The target is a phosphotransferase system HPr family protein from Domibacillus enclensis.

Target sequence: MVECCVNIAAGTGFARLAVKLSETARLYTADLFVQYEDKTVHIKGCAESIMDVMALPIKPGVCIQLKAVGIDEQKALQAAKMHMKN

Starting nanobody binder, numbered sequentially along the chain: EVQLVESGGGVVQPGGSLRLSCAASGSIRDDDVLAWYRQAPGKQRELVALIHKETLSASADSVKGRFTISRVNAKDTVYLQMNSLRPEDTALYYCYMYQYLNGVDYEYWGQGTLVTVSS

Folding the sequences together gives this model.
Amino acid sequence: MVECCVNIAAGTGFARLAVKLSETARLYTADLFVQYEDKTVHIKGCAESIMDVMALPIKPGVCIQLKAVGIDEQKALQAAKMHMKN
Amino acid sequence: EVQLVESGGGVVQPGGSLRLSCAASGSIRDDDVLAWYRQAPGKQRELVALIHKETLSASADSVKGRFTISRVNAKDTVYLQMNSLRPEDTALYYCYMYQYLNGVDYEYWGQGTLVTVSS
């Protein structure tokens, strides 16, 4: 299991994050999770996952936790992190 | 800049149906995320349904099986078909669009259309 904490800048749309995490989940075997406060979303690469992430009450400047569990967890986490930079 | 204008709201009896429309002033692209939110009196705004690309759609558990989102890109229009309406569906319904263009995030909201479900 690997994990990291990422900050969401003000004005960053959660829709882009939701779409890119869902796409990442389709490309890797590892399970991807987003955690914010006391909520955890399992990203399954489907429209429901996009909806679940977009429904999180994420505030600008607060850290969200990305977690990957599986054989390719390092690559999956790295790919998910790259979407936060662009 | 894109403007979103909702229409189709009104007063309807429980068990009835309505179709909401959202006209976009600019082109809707395949990669855009389109959604409907609603806000009932005294409650927080909630995501009701979304569609990404042609076929990736989902609805909230509270409306699953009753509400269906669709899009017709050639008409720059998004729809919400609402069936089997209940009094708790009474809310102001907002159209939402997200675009990622040339490295920039754009979010657009409509002004909302009111749906009242009552006897």

Every structure here, and every gain, loss or tie in binding, is a computational estimate rather than a measurement.

Following L50T, the nanobody is predicted to bind as strongly as before. Leu50 in CDR2 rests against target Ile50 and Met51, while the smaller threonine meets Met51 and Met54. Exchanging one hydrophobic neighbor for another appears to cost little. Ties are not carried forward, so the starting design remains the parent sequence.

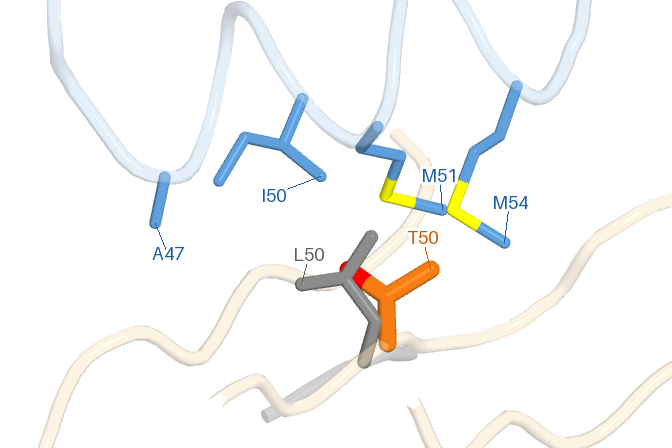
L50T, with the old side chain in gray, the new one in orange, and target Ala47, Ile50, Met51 and Met54 in blue. Throughout, dashed lines are the polar contacts of just the one model drawn; the description keeps to bonds found in a majority of the models.

Versus the parent sequence, Y98N binds equally well in the prediction. Tyr98 in CDR3 lies against target Ala15 and Arg16, and asparagine keeps the Ala15 contact while hydrogen bonding to Arg16. The arginine's salt bridge shifts from binder Asp105 to Asp31, so gains and losses may cancel.

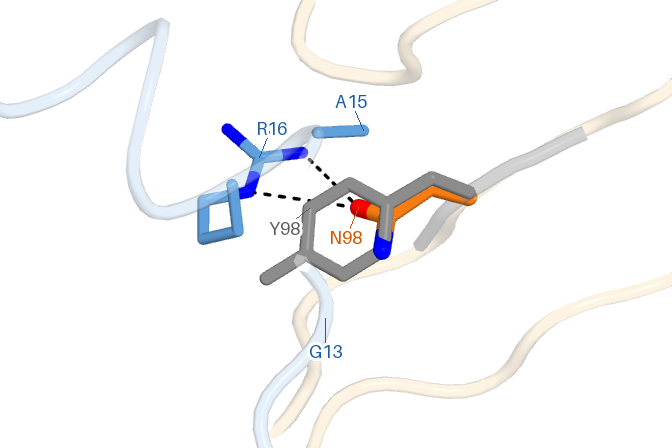
Y98N beside target Gly13, Ala15 and Arg16.

For the L50K mutant, computed affinity declines sharply. No reliable bound arrangement emerges, so the lysine's contacts are unknown. The leucine it replaces faces target Ile50 and Met51, a nonpolar patch that tolerates neutral threonine but probably cannot compensate for burying a charge.

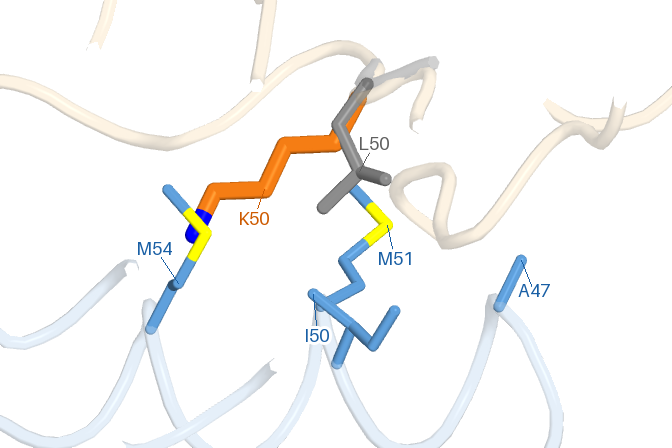
L50K laid onto the earlier pose, near target Ala47, Ile50, Met51 and Met54.

It seems that L56Y+A58K+D105E, placed in the parent sequence, is highly unfavorable to predicted binding. In the parent, Leu56 grazes target Arg26 and Ala47, Ala58 sits against target Ala47 and Glu48, and Asp105 pairs with target Arg16. Lysine may crowd the alanine's site, but the mutant's pose is uncertain and no single replacement can be blamed.

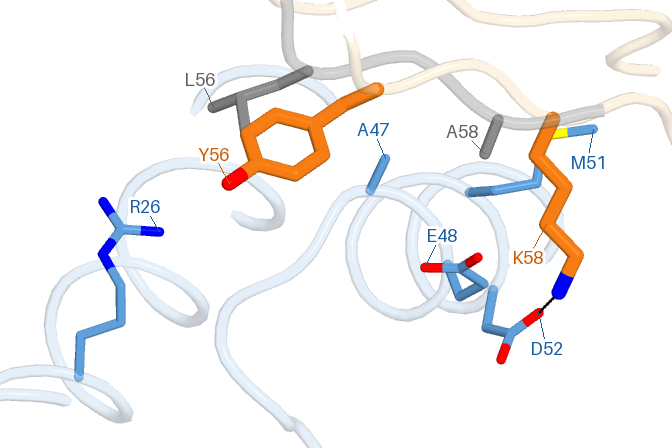
A58K and L56Y with target Arg26, Ala47, Glu48, Met51 and Asp52.

Following V33I+H52Y+Q99R, the binder is expected to hold the target as strongly as before. In CDR1, isoleucine extends Val33's contact with target Met54 to include Ala15 and Val19. Binder Tyr52 meets target Val19 just as histidine does, and neither side chain at 99 engages steadily. The added packing may be offset by binder Tyr96 leaving target Met54.

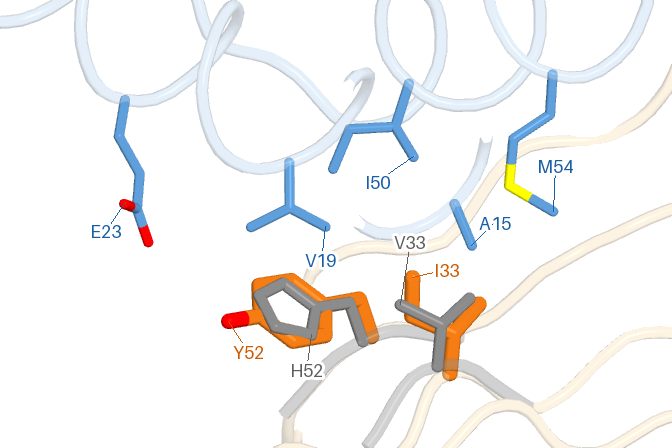
V33I and H52Y among target Ala15, Val19, Glu23, Ile50 and Met54.

Versus the parent sequence, Y98H is predicted to bind better. Histidine retains the tyrosine's contacts with target Ala15 and Arg16. Nearby, binder Asp105 now touches target Gly13 and hydrogen bonds to its backbone, and binder Val33 reaches Ala15, although binder Tyr96 loses its packing against target Met54. The smaller ring plausibly lets its neighbors settle closer. This mutant becomes the parent sequence.

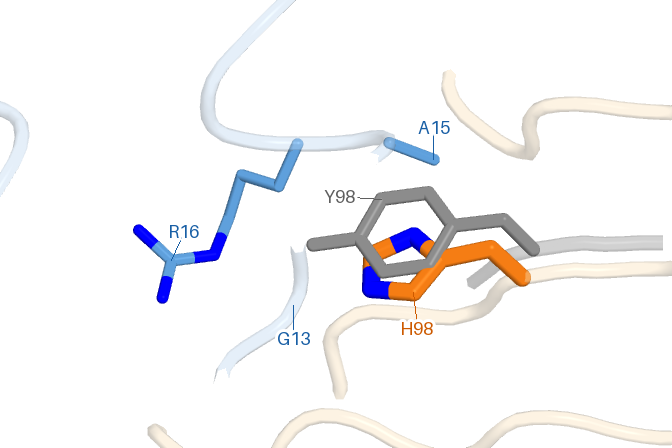
Y98H beside target Gly13, Ala15 and Arg16.

For the L50F+L56Y+S57E mutant, modelled affinity holds steady. Phenylalanine adds target Ala47 and Met54 to the leucine's contacts, and tyrosine spreads over target Cys46, Ala47 and Ile50, where Leu56 only brushes Ala47. Position 57 stays peripheral, and binder Ala58 loses target Glu48. Broader packing by CDR2 brings no net benefit here.

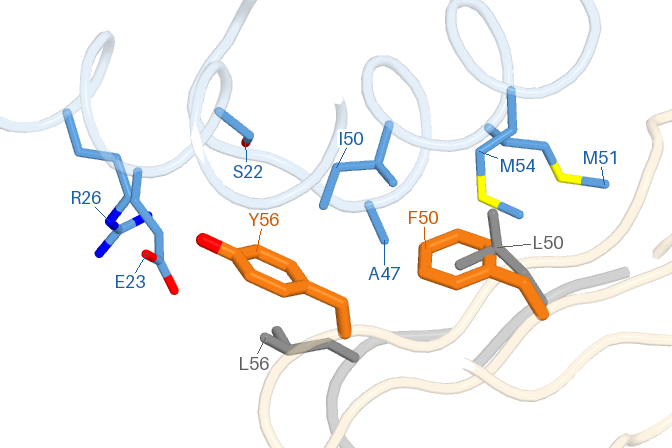
L50F and L56Y near target Arg26, Ala47, Ile50, Met51 and Met54.

It seems that S57R is inconsequential for predicted binding. Ser57 in CDR2 skims target Ala47, and arginine also skims Glu48 without forming a salt bridge. The position is probably too peripheral for the opposite charges to help.

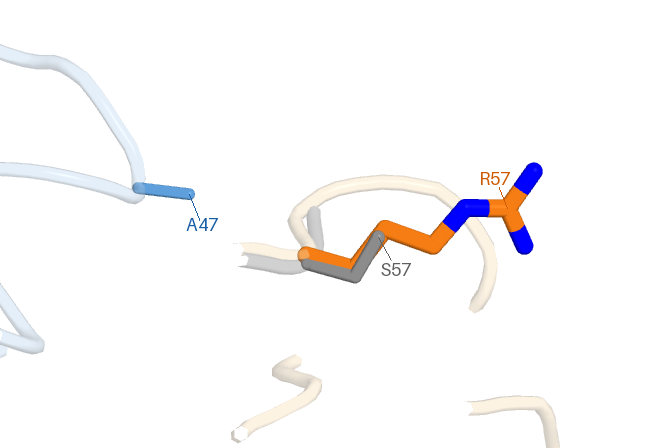
S57R next to target Ala47.

Following Y100F, computed binding is as strong as before. Either ring at this CDR3 position lies against target Arg16, suggesting that the tyrosine hydroxyl is dispensable.

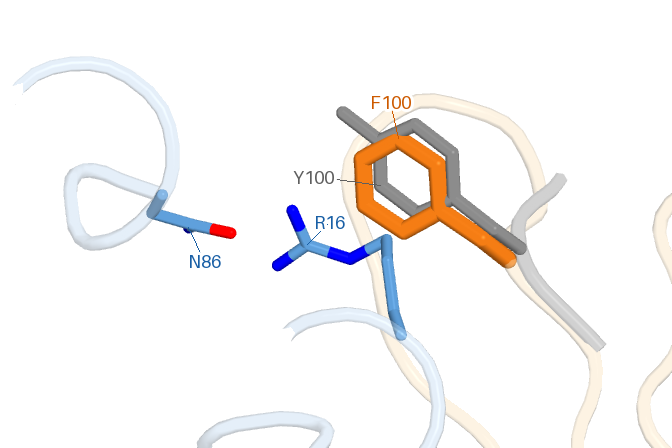
Y100F with target Arg16 and Asn86.

Versus the parent sequence, V33K+S59E+Y100N is expected to bind far worse. The parent's Val33 contacts target Ala15 and Met54, its Ser59 grazes target Met51, and its Tyr100 leans on target Arg16. The mutant cannot be placed with confidence. A charge in the valine's nonpolar site and the loss of the ring are both plausible causes.

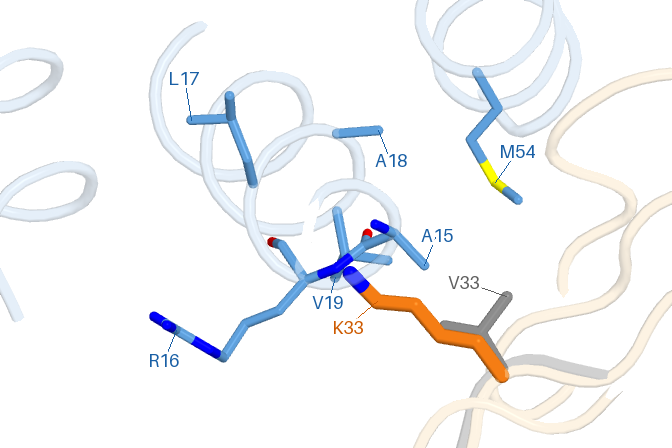
V33K laid onto the earlier pose, near target Ala15, Arg16, Val19 and Met54.

For the Y100L mutant, predicted affinity declines. Leucine still touches target Arg16, so the contact alone does not explain the drop. Since phenylalanine is tolerated, a flat aromatic face likely suits the arginine's planar, charged group better than a branched aliphatic chain does.

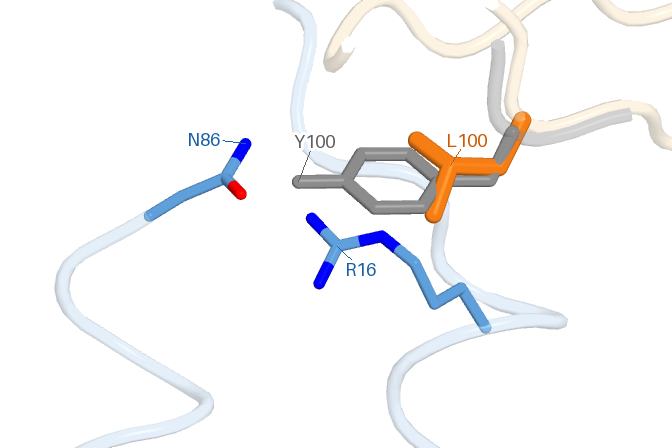
Y100L with target Arg16 and Asn86.

It seems that L50I+L56E+S57T, placed in the parent sequence, is favorable to modelled binding. Binder Ile50 keeps target Ile50 and Met51 and adds Met54. Glu56 turns a marginal position into a salt bridge with target Arg26, while Thr57 stays at the fringe. Elsewhere, binder Glu107 gains target Thr12, and binder Asp105 loses its backbone hydrogen bond to target Gly13. The ion pair and the fuller packing may both contribute, but neither is isolated. All three replacements join Y98H in the parent sequence.

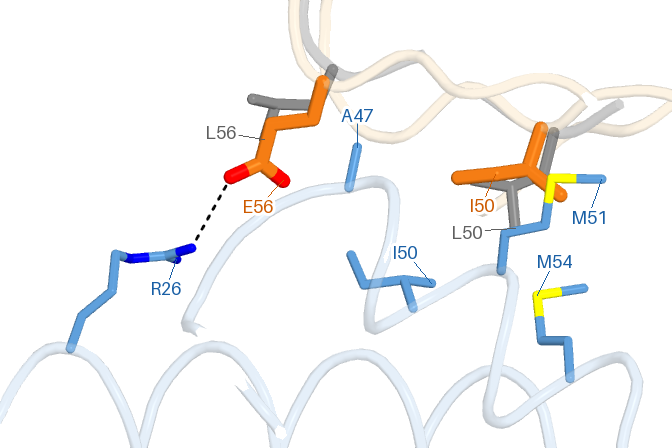
L50I and L56E with target Arg26, Ala47, Ile50, Met51 and Met54.

Following E56L+Y100L+D105Y, the nanobody is predicted to bind much more weakly. The salt bridges to target Arg26 and Arg16 disappear, and binder Leu100 hardly reaches Arg16. The new Tyr105 lies on target Thr12 and Gly13, which apparently cannot make up for these losses.

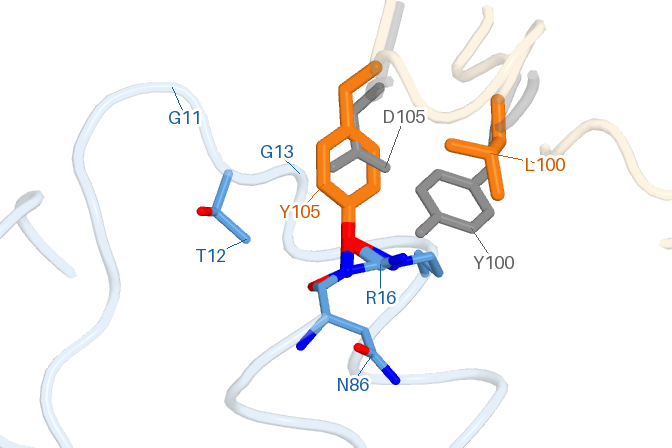
D105Y and Y100L near target Gly11, Thr12, Gly13, Arg16 and Asn86.

Versus the parent sequence, V33P binds worse in the prediction. Proline keeps target Ala15 but exchanges Met54 for Val19. The tolerated Ile33 mutant reaches all of these, so losing the methionine may matter, as may proline's constraint on the CDR1 backbone.

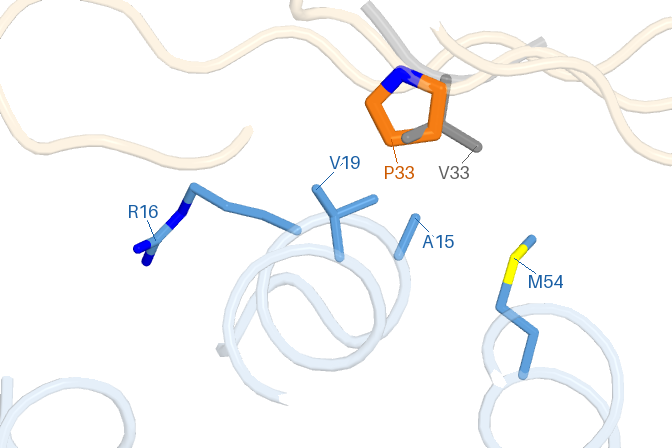
V33P among target Ala15, Arg16, Val19 and Met54.

For the T57L+Y96V+E107K mutant, computed affinity falls steeply. The parent's Thr57 and Tyr96 make only glancing contacts, and its Glu107 rests on target Thr12. With no dependable pose for the mutant, these modest contacts do not explain so large a loss.

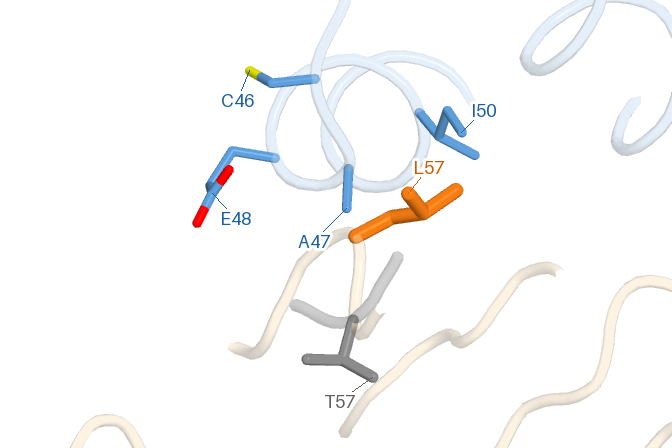
T57L laid onto the earlier pose, near target Cys46, Ala47, Glu48 and Ile50.

It seems that A58M is unfavorable to predicted binding. Both alanine and methionine at this CDR2 position meet target Ala47, Glu48 and Met51. The longer chain finds no new partner, and binder Glu107 slips off target Thr12, suggesting a snug site where bulk disturbs the fit.

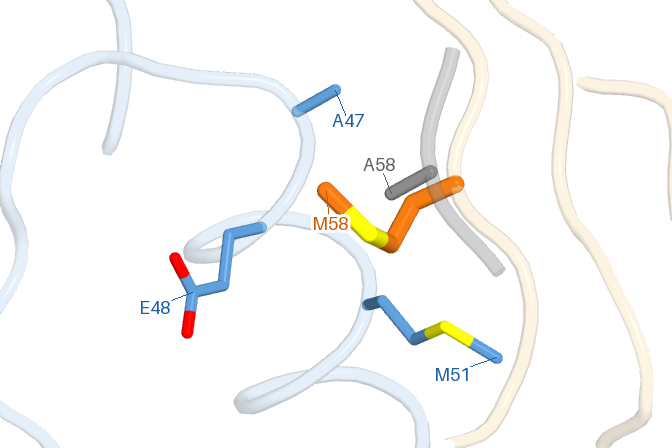
A58M against target Ala47, Glu48 and Met51.

Following Y96N+Y100R+D105Q, binding is expected to be much weaker. Binder Arg100 puts a positive charge beside target Arg16 in place of an aromatic ring, Gln105 touches that arginine without the aspartate's salt bridge, and Asn96 has no steady contact. Binder Asp31 picks up a bridge to Arg16, but the overall electrostatics are probably poorer.

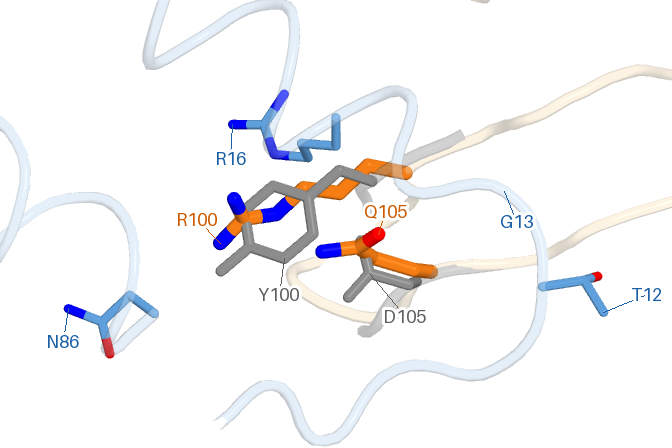
D105Q and Y100R near target Thr12, Gly13, Arg16 and Asn86.

Versus the parent sequence, D105W is predicted to bind far worse. Asp105 in CDR3 touches target Gly13 and pairs with Arg16, whereas tryptophan only leans on the arginine. This single replacement shows that the position matters, though lost charge and added bulk could both be responsible.

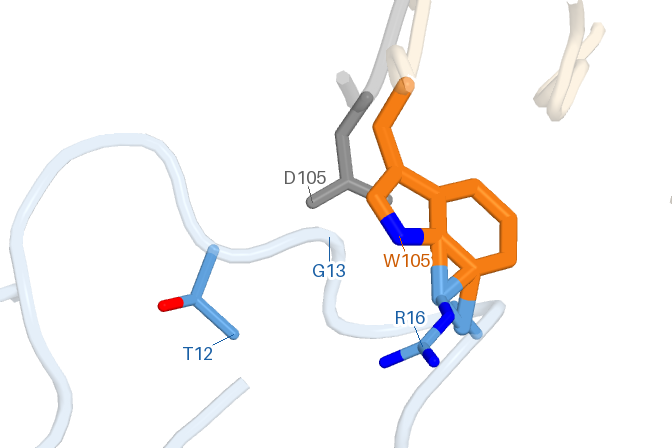
D105W beside target Thr12, Gly13 and Arg16.

For the I50T+Y100T+E107N mutant, modelled affinity declines. Binder Thr50 keeps target Met51 and Met54 but loses target Ile50. Binder Thr100 scarcely reaches target Arg16, and binder Asn107 lets go of target Thr12. The earlier single mutants hint that the missing ring matters more than the threonine at 50.

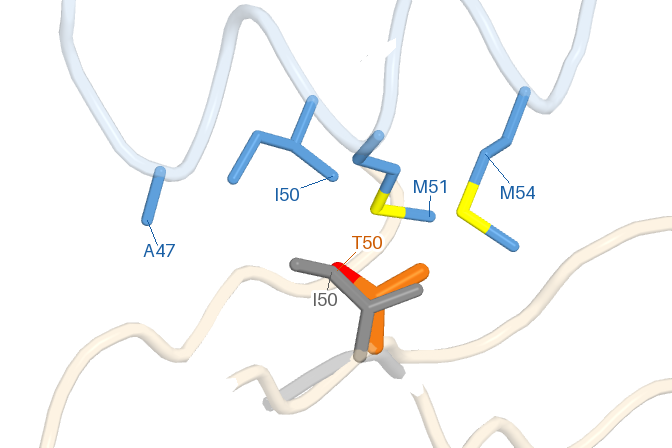
I50T with target Ala47, Ile50, Met51 and Met54.

The best design overall carries L50I+L56E+S57T+Y98H. It is predicted to bind far better than the starting nanobody, with moderate confidence in the modelled interface.

Final sequence: EVQLVESGGGVVQPGGSLRLSCAASGSIRDDDVLAWYRQAPGKQRELVAIIHKETETASADSVKGRFTISRVNAKDTVYLQMNSLRPEDTALYYCYMHQYLNGVDYEYWGQGTLVTVSS

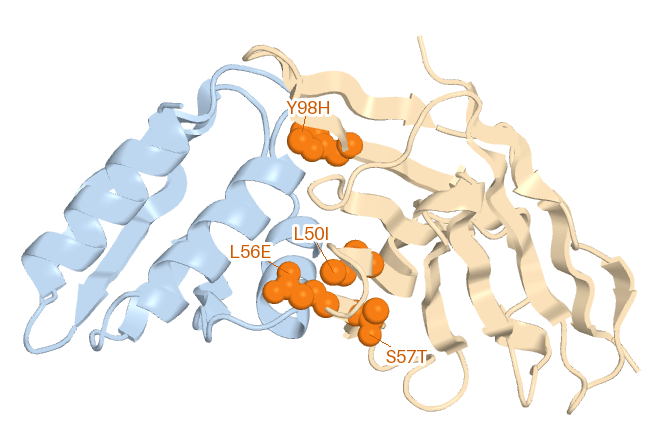
The final complex, with the target in pale blue, the binder in pale orange and the replaced side chains as orange spheres.

The predictions favor a binder that covers the target's hydrophobic helical surface and offers acidic partners to its arginines. Around target Arg16, they favor Asp105 for the salt bridge, tyrosine or phenylalanine at 100, and the compact ring of His98, the only replacement that helps when tested alone. Target Arg26 pairs with binder Glu56, whose benefit appears only alongside Ile50 and Thr57.

The nonpolar surface of target Ala15, Val19, Ile50, Met51 and Met54 is covered by binder Val33, Leu47, Ile50 and His52. Position 50 accepts a range of uncharged side chains, whereas 58 appears to prefer a small one. The predictions argue against lysine at 50, proline at 33, bulk at 58, a nonaromatic residue at 100 and giving up Asp105, and they do not reward extra packing for its own sake.